Q: The target is a killer toxin Kp4 domain-containing protein from Aspergillaceae.

Target sequence: MKSIAFLLLAVPLSLADNCRPNIQYCGYNLLKRGNYYAQINDALRDANQPTDETHVDQGLFWCTGGANGEITFISFCQSGCHDGGTGRSDWCN

Starting antibody Fv, numbered sequentially along each chain: VH: EVQLQESGAELVRPGTSVKMSCKAAGYTFTKHWIGWVKQRPGHGLEWIGDILPSDGETNYNEKFKGKATLTADTSSSTAYMQLSSLTSEDSALYYCARSYIRNGKLRAYWGQGTLVTVSA VL: DIVMTQSPASLSASVGETVTITCRASENLHGLRTWYQQKQGKSPQLLVYNSGLHAEGVPSRFSGSGSGTQFSLKINSLQPEDFGSYYCQHLDGWDRTFGTGTKLEIK

Predicted starting complex, target first:
């Protein structure tokens, strides 16, 4: 069983918001922004990546947007994922 | 297969408006942003704006605010662009286009272009 | 606004040569950096993005590189079908800027 998806019932305290289209996000910034835990895990699994906390937080994801704020995996940031600030893409160090 | 089919060429007079269409097939039209691009000879490619059909949200290049109006009809899976107050500077080839990443791969789909000729 | 300038603006080259087209931005770019090829009378077609990822069906002789304010498209061993126009583009939410374009002609 993939119990990480089950943990989404413990909704983050932040206001849910869709990602901005065509911006790259560190996983930790998606989690601050909205209810992205399940989507991050799905994107990591689809790319055959680990779904541990480090890969969730330090993964780099592309926001395609769409009606559901959809994301896809770009890469894992082995040296950490850099916060690019509001309205700008994040990137791998 | 994703297909974007644009409306036919337009020959129009200065000071009038023109509305062109981009009919989408092969994907869920309402869920994905679709954009418009202008190409004039010698001026390359210029992004005009994008629309999300599900709620009508738009993002415009500042240069085209007041010139271009983007709309969408979800029942016909068709995006529209209206150009107002036409001048000779608006004579161009206009593309609709869709770009997105899935599973780390960027995909780009373009219509065939709508030629607009503004002639006195 | 971000300004992206391509160099050279035009280029003559022979089949079998290697050429490099460069895109320079007015500020650091951290979004998606792409290259398009456009043949006369056709829509632009995506070639490469993010320094070396290929669109489907794009030959390995095309390669991208660079980061920050400058990124490049290299075409090794030019083929007859490679002649046409090339455009860079940056995609980052608010920025959909195209480069000024490069026309690649047969020598």
């Amino acid at each position: 069983m993939k119990s990480i998806a089950f943990l989404l019932l413990a909704v983050p305290l932040s206001l849910a918001d869709n990602c901005r289209p065509n911006i790259q996000y560190c996983g930790y910034n998606l989690l601050k922004r909205g209810n992205y835990y399940a989507q991050i895990n799905d994107a990591l699994r689809d790319a055959n990546q680990p779904t541990d906390e480090t890969h969730v937080d330090q993964g780099l994801f592309w926001c395609t947007g769409g009606a559901n704020g959809e994301i896809t995996f770009i890469s894992f940031c082995q040296s950490g994922c850099h916060d690019g600030g509001t309205g700008r893409s994040d990137w791998c160090n | 297969e994703v297909q974007l089919q644009e409306s036919g060429a337009e020959l129009v007079r200065p000071g009038t408006s023109v509305k062109m269409s981009c009919k989408a097939a092969g994907y869920t039209f309402t869920k994905h942003w679709i954009g418009w691009v202008k190409q004039r000879p010698g001026h390359g490619l210029e992004w005009i704006g994008d629309i999300l059909p599900s709620d009508g949200e738009t993002n415009y290049n500042e240069k085209f605010k007041g010139k271009a109006t983007l709309t969408a009809d979800t029942s016909s899976s068709t995006a529209y662009m209206q150009l107002s107050s036409l001048t000779s500077e608006d004579s161009a080839l206009y593309y609709c286009a869709r770009s997105y990443i899935r599973n780390g791969k960027l995909r780009a789909y373009w219509g065939q272009g709508t030629l607009v000729t503004v002639s006195a | 606004d971000i300004v992206m300038t391509q160099s050279p603006a035009s280029l003559s080259a022979s089949v079998g040569e290697t050429v490099t087209i460069t895109c320079r931005a007015s500020e650091n770019l951290h979004g998606l950096r792409t290259w398009y090829q456009q043949k006369q009378g056709k829509s632009p077609q995506l070639l490469v993005y993010n320094s070396g990822l290929h669109a489907e069906g794009v030959p390995s002789r095309f390669s991208g590189s660079g980061s920050g304010t400058q990124f490049s498209l290299k075409i090794n061993s030019l083929q007859p079908e490679d002649f046409g126009s090339y455009y860079c583009q940056h995609l980052d939410g608010w920025d959909r800027t195209f480069g000024t374009g490069t026309k690649l002609e047969i020598k």

A: All structures and outcomes here are computed, with each mutation's effect inferred from a predicted interface rather than measured.

Q: The first candidate changes heavy-chain Lys31 to Tyr in CDR-H1 and light-chain Gly93 to Arg in CDR-L3. The starting design has no reliable pose from which to read contacts. What happens?

A: The predicted effect is negative. The candidate's placement is also uncertain, so contacts offer no explanation. The starting design remains the parent.

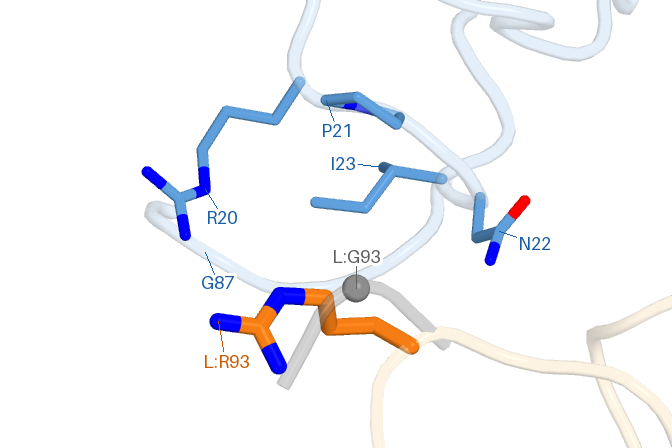
Light-chain Gly93 to Arg near target Arg20, Pro21 and Asn22, with old side chains gray, new ones orange and target residues blue. Here and below, any dashes link polar atoms that lie close in one sampled model; the text follows the consensus of the predictions, so the two can differ.

Q: What about heavy-chain His32 to Asp and Arg102 to Lys, with light-chain Ala55 to Gly, again without known contacts?

A: The modelled interface improves, and this becomes the parent. The antibody now settles into a pose, with Asp32 grazing target Thr64 and the other two making no lasting contact. The effect may be indirect, and no single mutation can be credited.

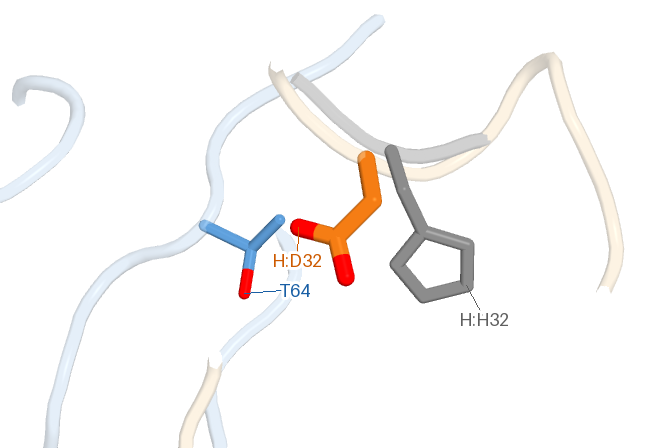
Heavy-chain His32 to Asp beside target Thr64, with the old binder laid onto the new pose.

Q: Next come heavy-chain Glu57 to Lys and Ile101 to Met, with light-chain Leu32 to Phe. Glu57 has no stable contact. Ile101 rests on target Trp62 and Ile74 and hydrogen-bonds through its backbone to target Thr72, while Leu32 also meets Trp62.

A: The modelled interface deteriorates, so the parent stays. Met101 lies against target Trp62 and Thr64, Phe32 against Gln24 and Trp62, and Lys57 remains free. The pose shifts, breaking hydrogen bonds from heavy-chain Trp33 to target Thr64 and from heavy-chain Gly104 to target Phe73. Longer or bulkier side chains may crowd Trp62.

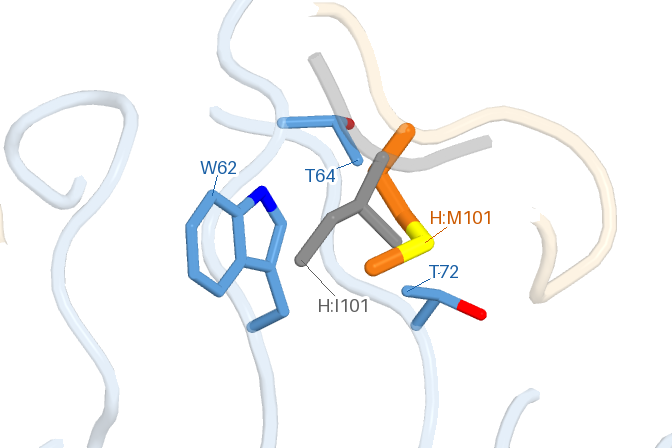
Heavy-chain Ile101 to Met near target Trp62, Thr64 and Thr72, with the old binder laid onto the new pose.

Q: Heavy-chain Asn103, in CDR-H3, hydrogen-bonds to the backbone of target Asp46 and sits against Ala47, both in a helix. How does Asn103 to Asp fare?

A: The predicted effect is neutral, and the parent is kept. Asp103 only brushes those two residues. It lacks the amide hydrogen-bond donor, but in this parent the loss apparently costs little.

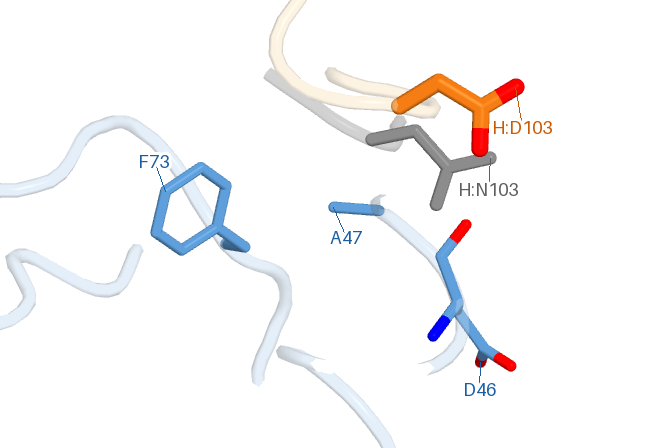
Heavy-chain Asn103 to Asp beside target Asp46, Ala47 and Phe73.

Q: And heavy-chain Tyr100 to His and Ala108 to Ser, with light-chain Leu53 to Asn? None of these positions consistently touches the target.

A: Together they have a positive predicted effect, giving a new parent. They still make no steady contact, but CDR-H3 engages differently. Heavy-chain Lys102 gains a salt bridge with target Asp46, and heavy-chain Asn103 gains hydrogen bonds to Asp46 and target Thr72. Heavy-chain Ile101 lets go of target Thr72 and Ile74. The mutations may reshape the loop from behind.

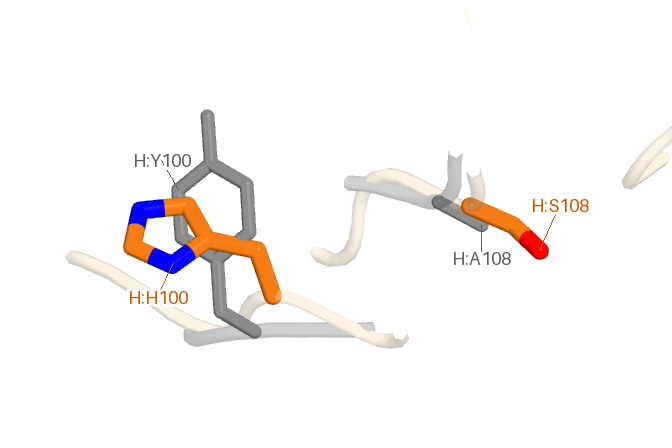
Heavy-chain Tyr100 to His and Ala108 to Ser, with no target residue close enough to draw.

Q: Now take heavy-chain Trp33 to Leu, with light-chain Leu32 to Gly and Asp92 to Thr. On the target, Trp33 covers Pro21 and hydrogen-bonds to the Thr64 backbone, Leu32 meets Trp62, and Asp92 hydrogen-bonds to Ser89.

A: The modelled interface deteriorates sharply, and the candidate is dropped. In a different pose, Leu33 retains only target Pro21, and Gly32 skims Gln24. Thr92 touches target Gln24 and Trp62 and bonds to Ser89 through its backbone. Losing both the indole donor and a hydrophobic partner for Trp62 plausibly unseats the antibody.

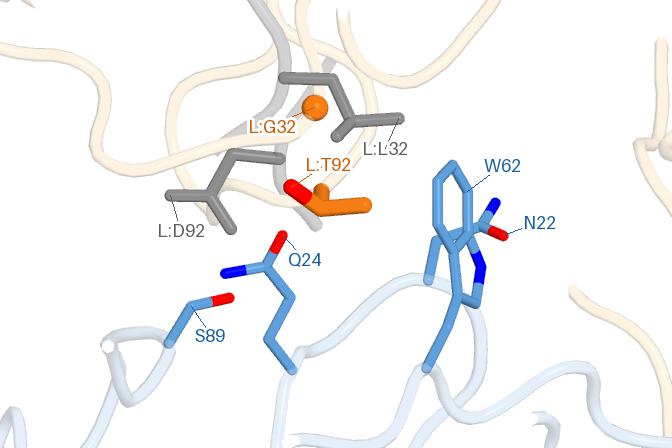
Light-chain Asp92 to Thr and Leu32 to Gly near target Gln24, Trp62 and Ser89.

Q: Heavy-chain Leu52, in CDR-H2, just grazes target Gly66. What does Leu52 to Ile do?

A: Its predicted effect is strongly negative, so the parent stands. Ile52 moves against target Pro21, and heavy-chain Trp33 loses its hold on both Pro21 and Thr64. The heavy-chain Lys102 salt bridge also disappears. Branching close to the backbone may make isoleucine displace Trp33.

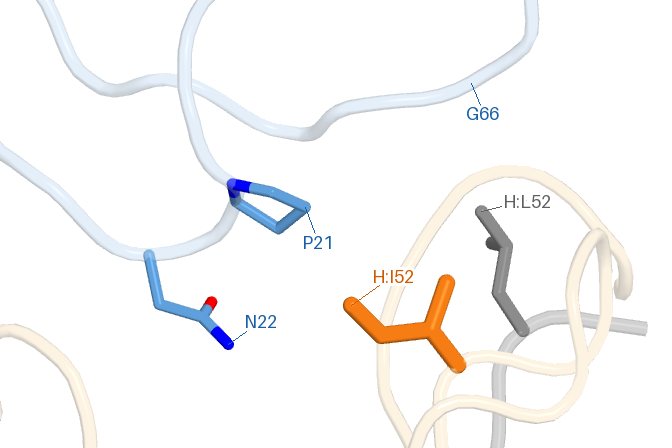
Heavy-chain Leu52 to Ile near target Pro21, Asn22 and Gly66.

Q: Consider heavy-chain Ile101 to Gln and Gly104 to Leu, with light-chain Leu32 to Tyr. Ile101 and Leu32 both touch target Trp62, and Gly104 makes a backbone-to-backbone hydrogen bond with target Phe73.

A: Here the modelled interface deteriorates, leaving the parent in place. Gln101 moves to target Thr64, Leu104 presses on Trp62 and Thr72, and Tyr32 stays on Trp62. The pose shifts, and CDR-H3 loses its bonds to target Phe73 and Asp46. A side chain at 104 probably holds the loop away from the target strand.

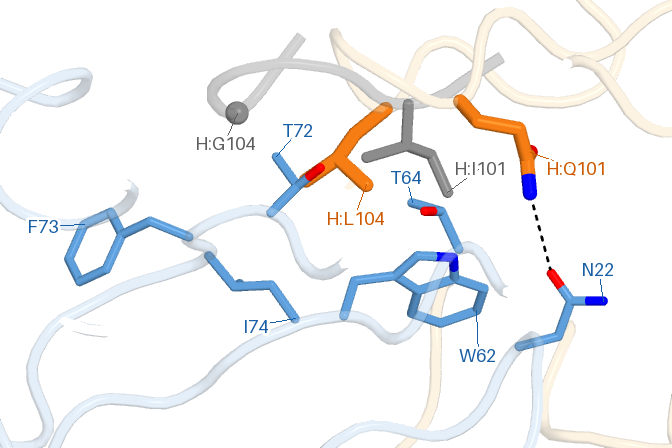
Heavy-chain Ile101 to Gln and Gly104 to Leu near target Trp62, Thr64, Thr72 and Phe73, with the old binder laid onto the new pose.

Q: What about light-chain Leu32 to Ile alone, where CDR-L1 meets target Trp62?

A: The modelled interface improves, and Ile32 is carried forward. It touches the same Trp62, so the contacts do not explain the gain. Its shape may simply fit the indole better.

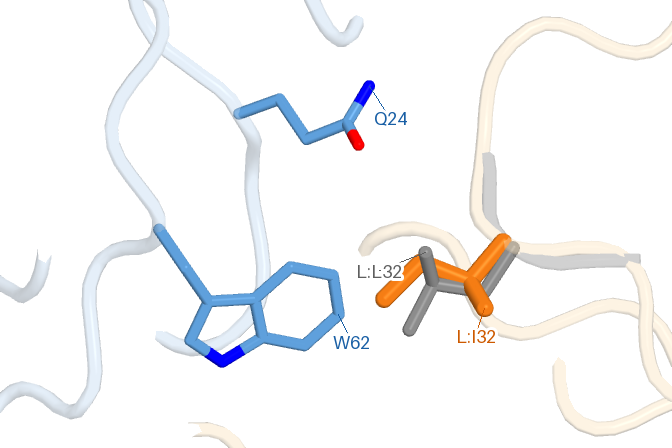
Light-chain Leu32 to Ile beside target Gln24 and Trp62.

Q: Another candidate combines heavy-chain Leu52 to Phe with light-chain His30 to Gln and Ile32 to Leu. On the target, Leu52 brushes Gly66 and Ile32 meets Trp62. His30 lies against Trp91 and hydrogen-bonds through its backbone to Gln24.

A: The predicted effect is markedly negative, and nothing is kept. Phe52 covers target Gly65 and Gly66, and Leu32 touches Gln24 and Trp62. Gln30 touches target Arg88, Ser89 and Trp91 but lacks the Gln24 bond, and heavy-chain Asn103 loses a bond to target Asp46. Undoing Ile32 and removing the histidine ring may both contribute.

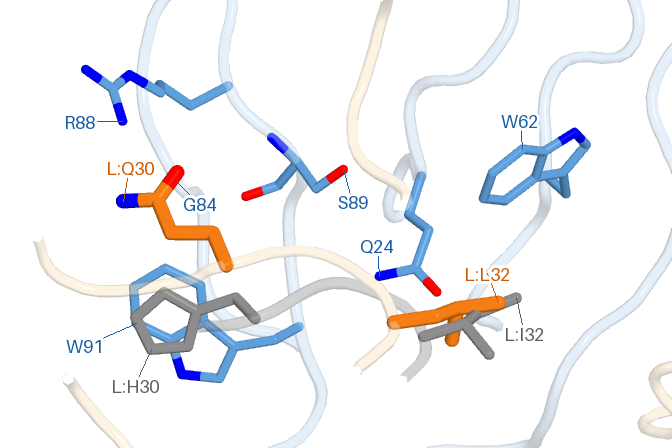
Light-chain His30 to Gln and Ile32 to Leu near target Gln24, Trp62, Arg88 and Trp91.

Q: How about heavy-chain Asn103 to Tyr with light-chain Gly93 to Phe? Asn103 now hydrogen-bonds to target Asp46, Thr72 and Phe73 and touches Ala47. Gly93 pairs its backbone with that of target Asn22.

A: The modelled interface deteriorates greatly, so the parent holds. Tyr103 rests on target Asp46 and Ala47 without any of those hydrogen bonds. Phe93 keeps its backbone bond and spreads over target Arg20 to Ile23. Salt bridges from heavy-chain Lys102 to target Asp46 and light-chain Glu27 to target Arg88 are lost. Added aromatic surface seems a poor substitute for this polar network.

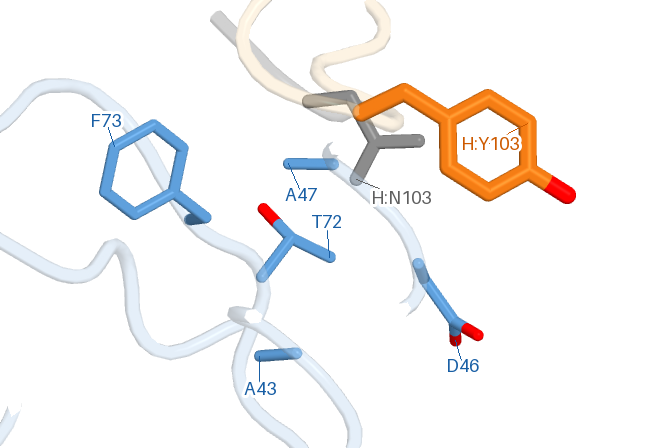
Heavy-chain Asn103 to Tyr near target Asp46, Ala47, Thr72 and Phe73.

Q: Heavy-chain Glu57 lightly touches target Pro21. What follows from Glu57 to Asp?

A: The modelled interface is essentially unchanged, and the parent keeps Glu57. Asp57 makes the same glancing contact with the same charge, so length seems to matter little here.

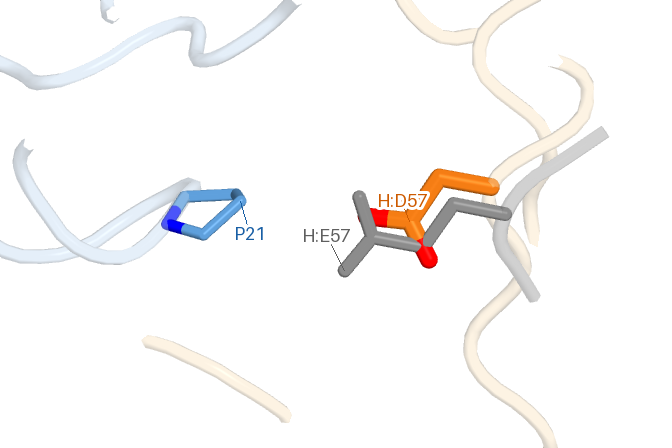
Heavy-chain Glu57 to Asp beside target Pro21.

Q: Next are heavy-chain Leu52 to Asn, Asn103 to Asp and Gly104 to Tyr. Leu52 grazes target Gly66, Asn103 bonds to target Asp46, Thr72 and Phe73, and Gly104 also bonds to Phe73.

A: A large negative effect is predicted, and the candidate is set aside. No dependable pose remains. Asp103 was tolerated in an earlier parent, but Asn103 has since gained bonds, so charge repulsion from target Asp46 may now matter. Bulk at 104 is another suspect.

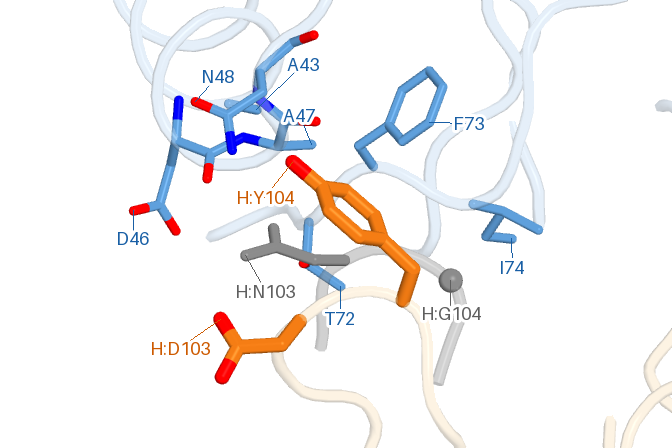
Heavy-chain Asn103 to Asp and Gly104 to Tyr near target Asp46, Thr72 and Phe73, with the variant laid onto the earlier design's pose.

Q: What of heavy-chain Leu52 to Tyr with light-chain Trp94 to Asp? Leu52 skims target Gly66, while Trp94 lies against target Pro21 and Asn22.

A: The predicted effect is positive, making this the parent. Tyr52 rests more fully on target Gly66, Asp94 has no lasting contact, and heavy-chain Trp33 now reaches target Asn22. A flat ring may suit the exposed glycine, and removing Trp94 may make room for Trp33. Phe52 appeared in a much poorer candidate, though, and neither mutation is tested alone.

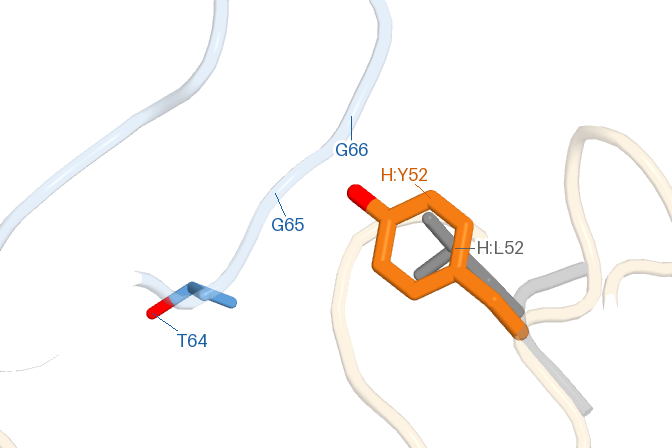
Heavy-chain Leu52 to Tyr beside target Thr64, Gly65 and Gly66.

Q: Suppose heavy-chain Gly104 to Leu is paired with light-chain Leu91 to Val. Gly104 holds the backbone of target Phe73, and Leu91 hardly reaches target Trp62.

A: The modelled interface deteriorates substantially, and the parent is retained. Leu104 meets target Thr72 instead, and Val91 meets target Asn22. The shifted pose gives heavy-chain Glu57 a salt bridge with target Arg20, but heavy-chain Trp33 loses target Asn22 and Thr64, and heavy-chain Tyr52 leaves target Gly66. Every candidate replacing Gly104 fares worse, suggesting little room there, although each carries other mutations.

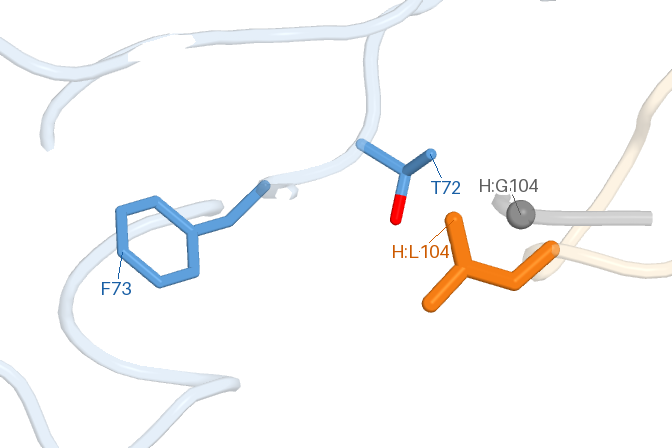
Heavy-chain Gly104 to Leu near target Thr72 and Phe73, with the old binder laid onto the new pose.

Q: Light-chain His30 touches target Trp91 and bonds through its backbone to target Gln24. What does His30 to Glu bring?

A: The predicted effect is strongly negative, so His30 stays. Glu30 keeps both contacts and adds a salt bridge with target Arg88, so the contacts alone do not explain the loss. A ring may suit Trp91 better than either glutamate or glutamine, and Arg88 already has a partner in light-chain Glu27.

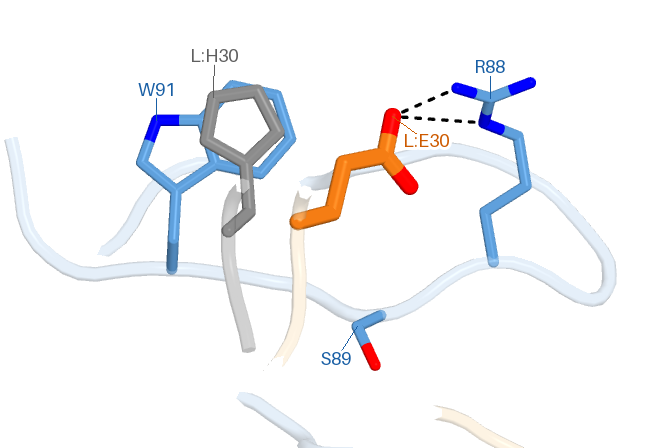
Light-chain His30 to Glu beside target Arg88, Ser89 and Trp91.

Q: Which design is best overall?

A: The parent that gained heavy-chain Tyr52 and light-chain Asp94. It also carries heavy-chain Asp32, His100, Lys102 and Ser108, and light-chain Ile32, Asn53 and Gly55. Its modelled interface is confident and far better than the start.

Final sequence: VH: EVQLQESGAELVRPGTSVKMSCKAAGYTFTKDWIGWVKQRPGHGLEWIGDIYPSDGETNYNEKFKGKATLTADTSSSTAYMQLSSLTSEDSALYYCARSHIKNGKLRSYWGQGTLVTVSA VL: DIVMTQSPASLSASVGETVTITCRASENLHGIRTWYQQKQGKSPQLLVYNSGNHGEGVPSRFSGSGSGTQFSLKINSLQPEDFGSYYCQHLDGDDRTFGTGTKLEIK

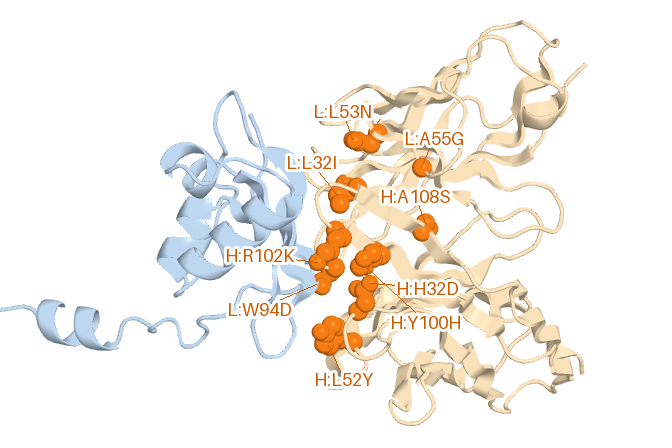
The final complex, with the target pale blue, the binder pale orange and side chains that differ from the start as orange spheres.

Q: What does this target want from a binder?

A: The predictions favor compact hydrophobic side chains against target Trp62, supplied by heavy-chain Ile101 and light-chain Ile32. In CDR-H3, they favor a positive charge at 102 and an amide at 103 facing target Asp46, then glycine at 104 for backbone pairing with target Phe73.

Aromatic rings are favored at heavy-chain Trp33, which spans target Pro21, Asn22 and Thr64, at heavy-chain Tyr52 over target Gly66, and at light-chain His30 against target Trp91. Light-chain Glu27, Asp92 and Gly93 add polar links to target Arg88, Ser89 and Asn22, respectively.

The predictions argue against isoleucine at heavy-chain 52 and glutamate at light-chain 30. With less certainty, since these mutations come in combinations, they also disfavor bulk at heavy-chain 103 and 104 or light-chain 32 and 93. New contacts tend to be a poor trade when they disturb the existing hydrogen bonds.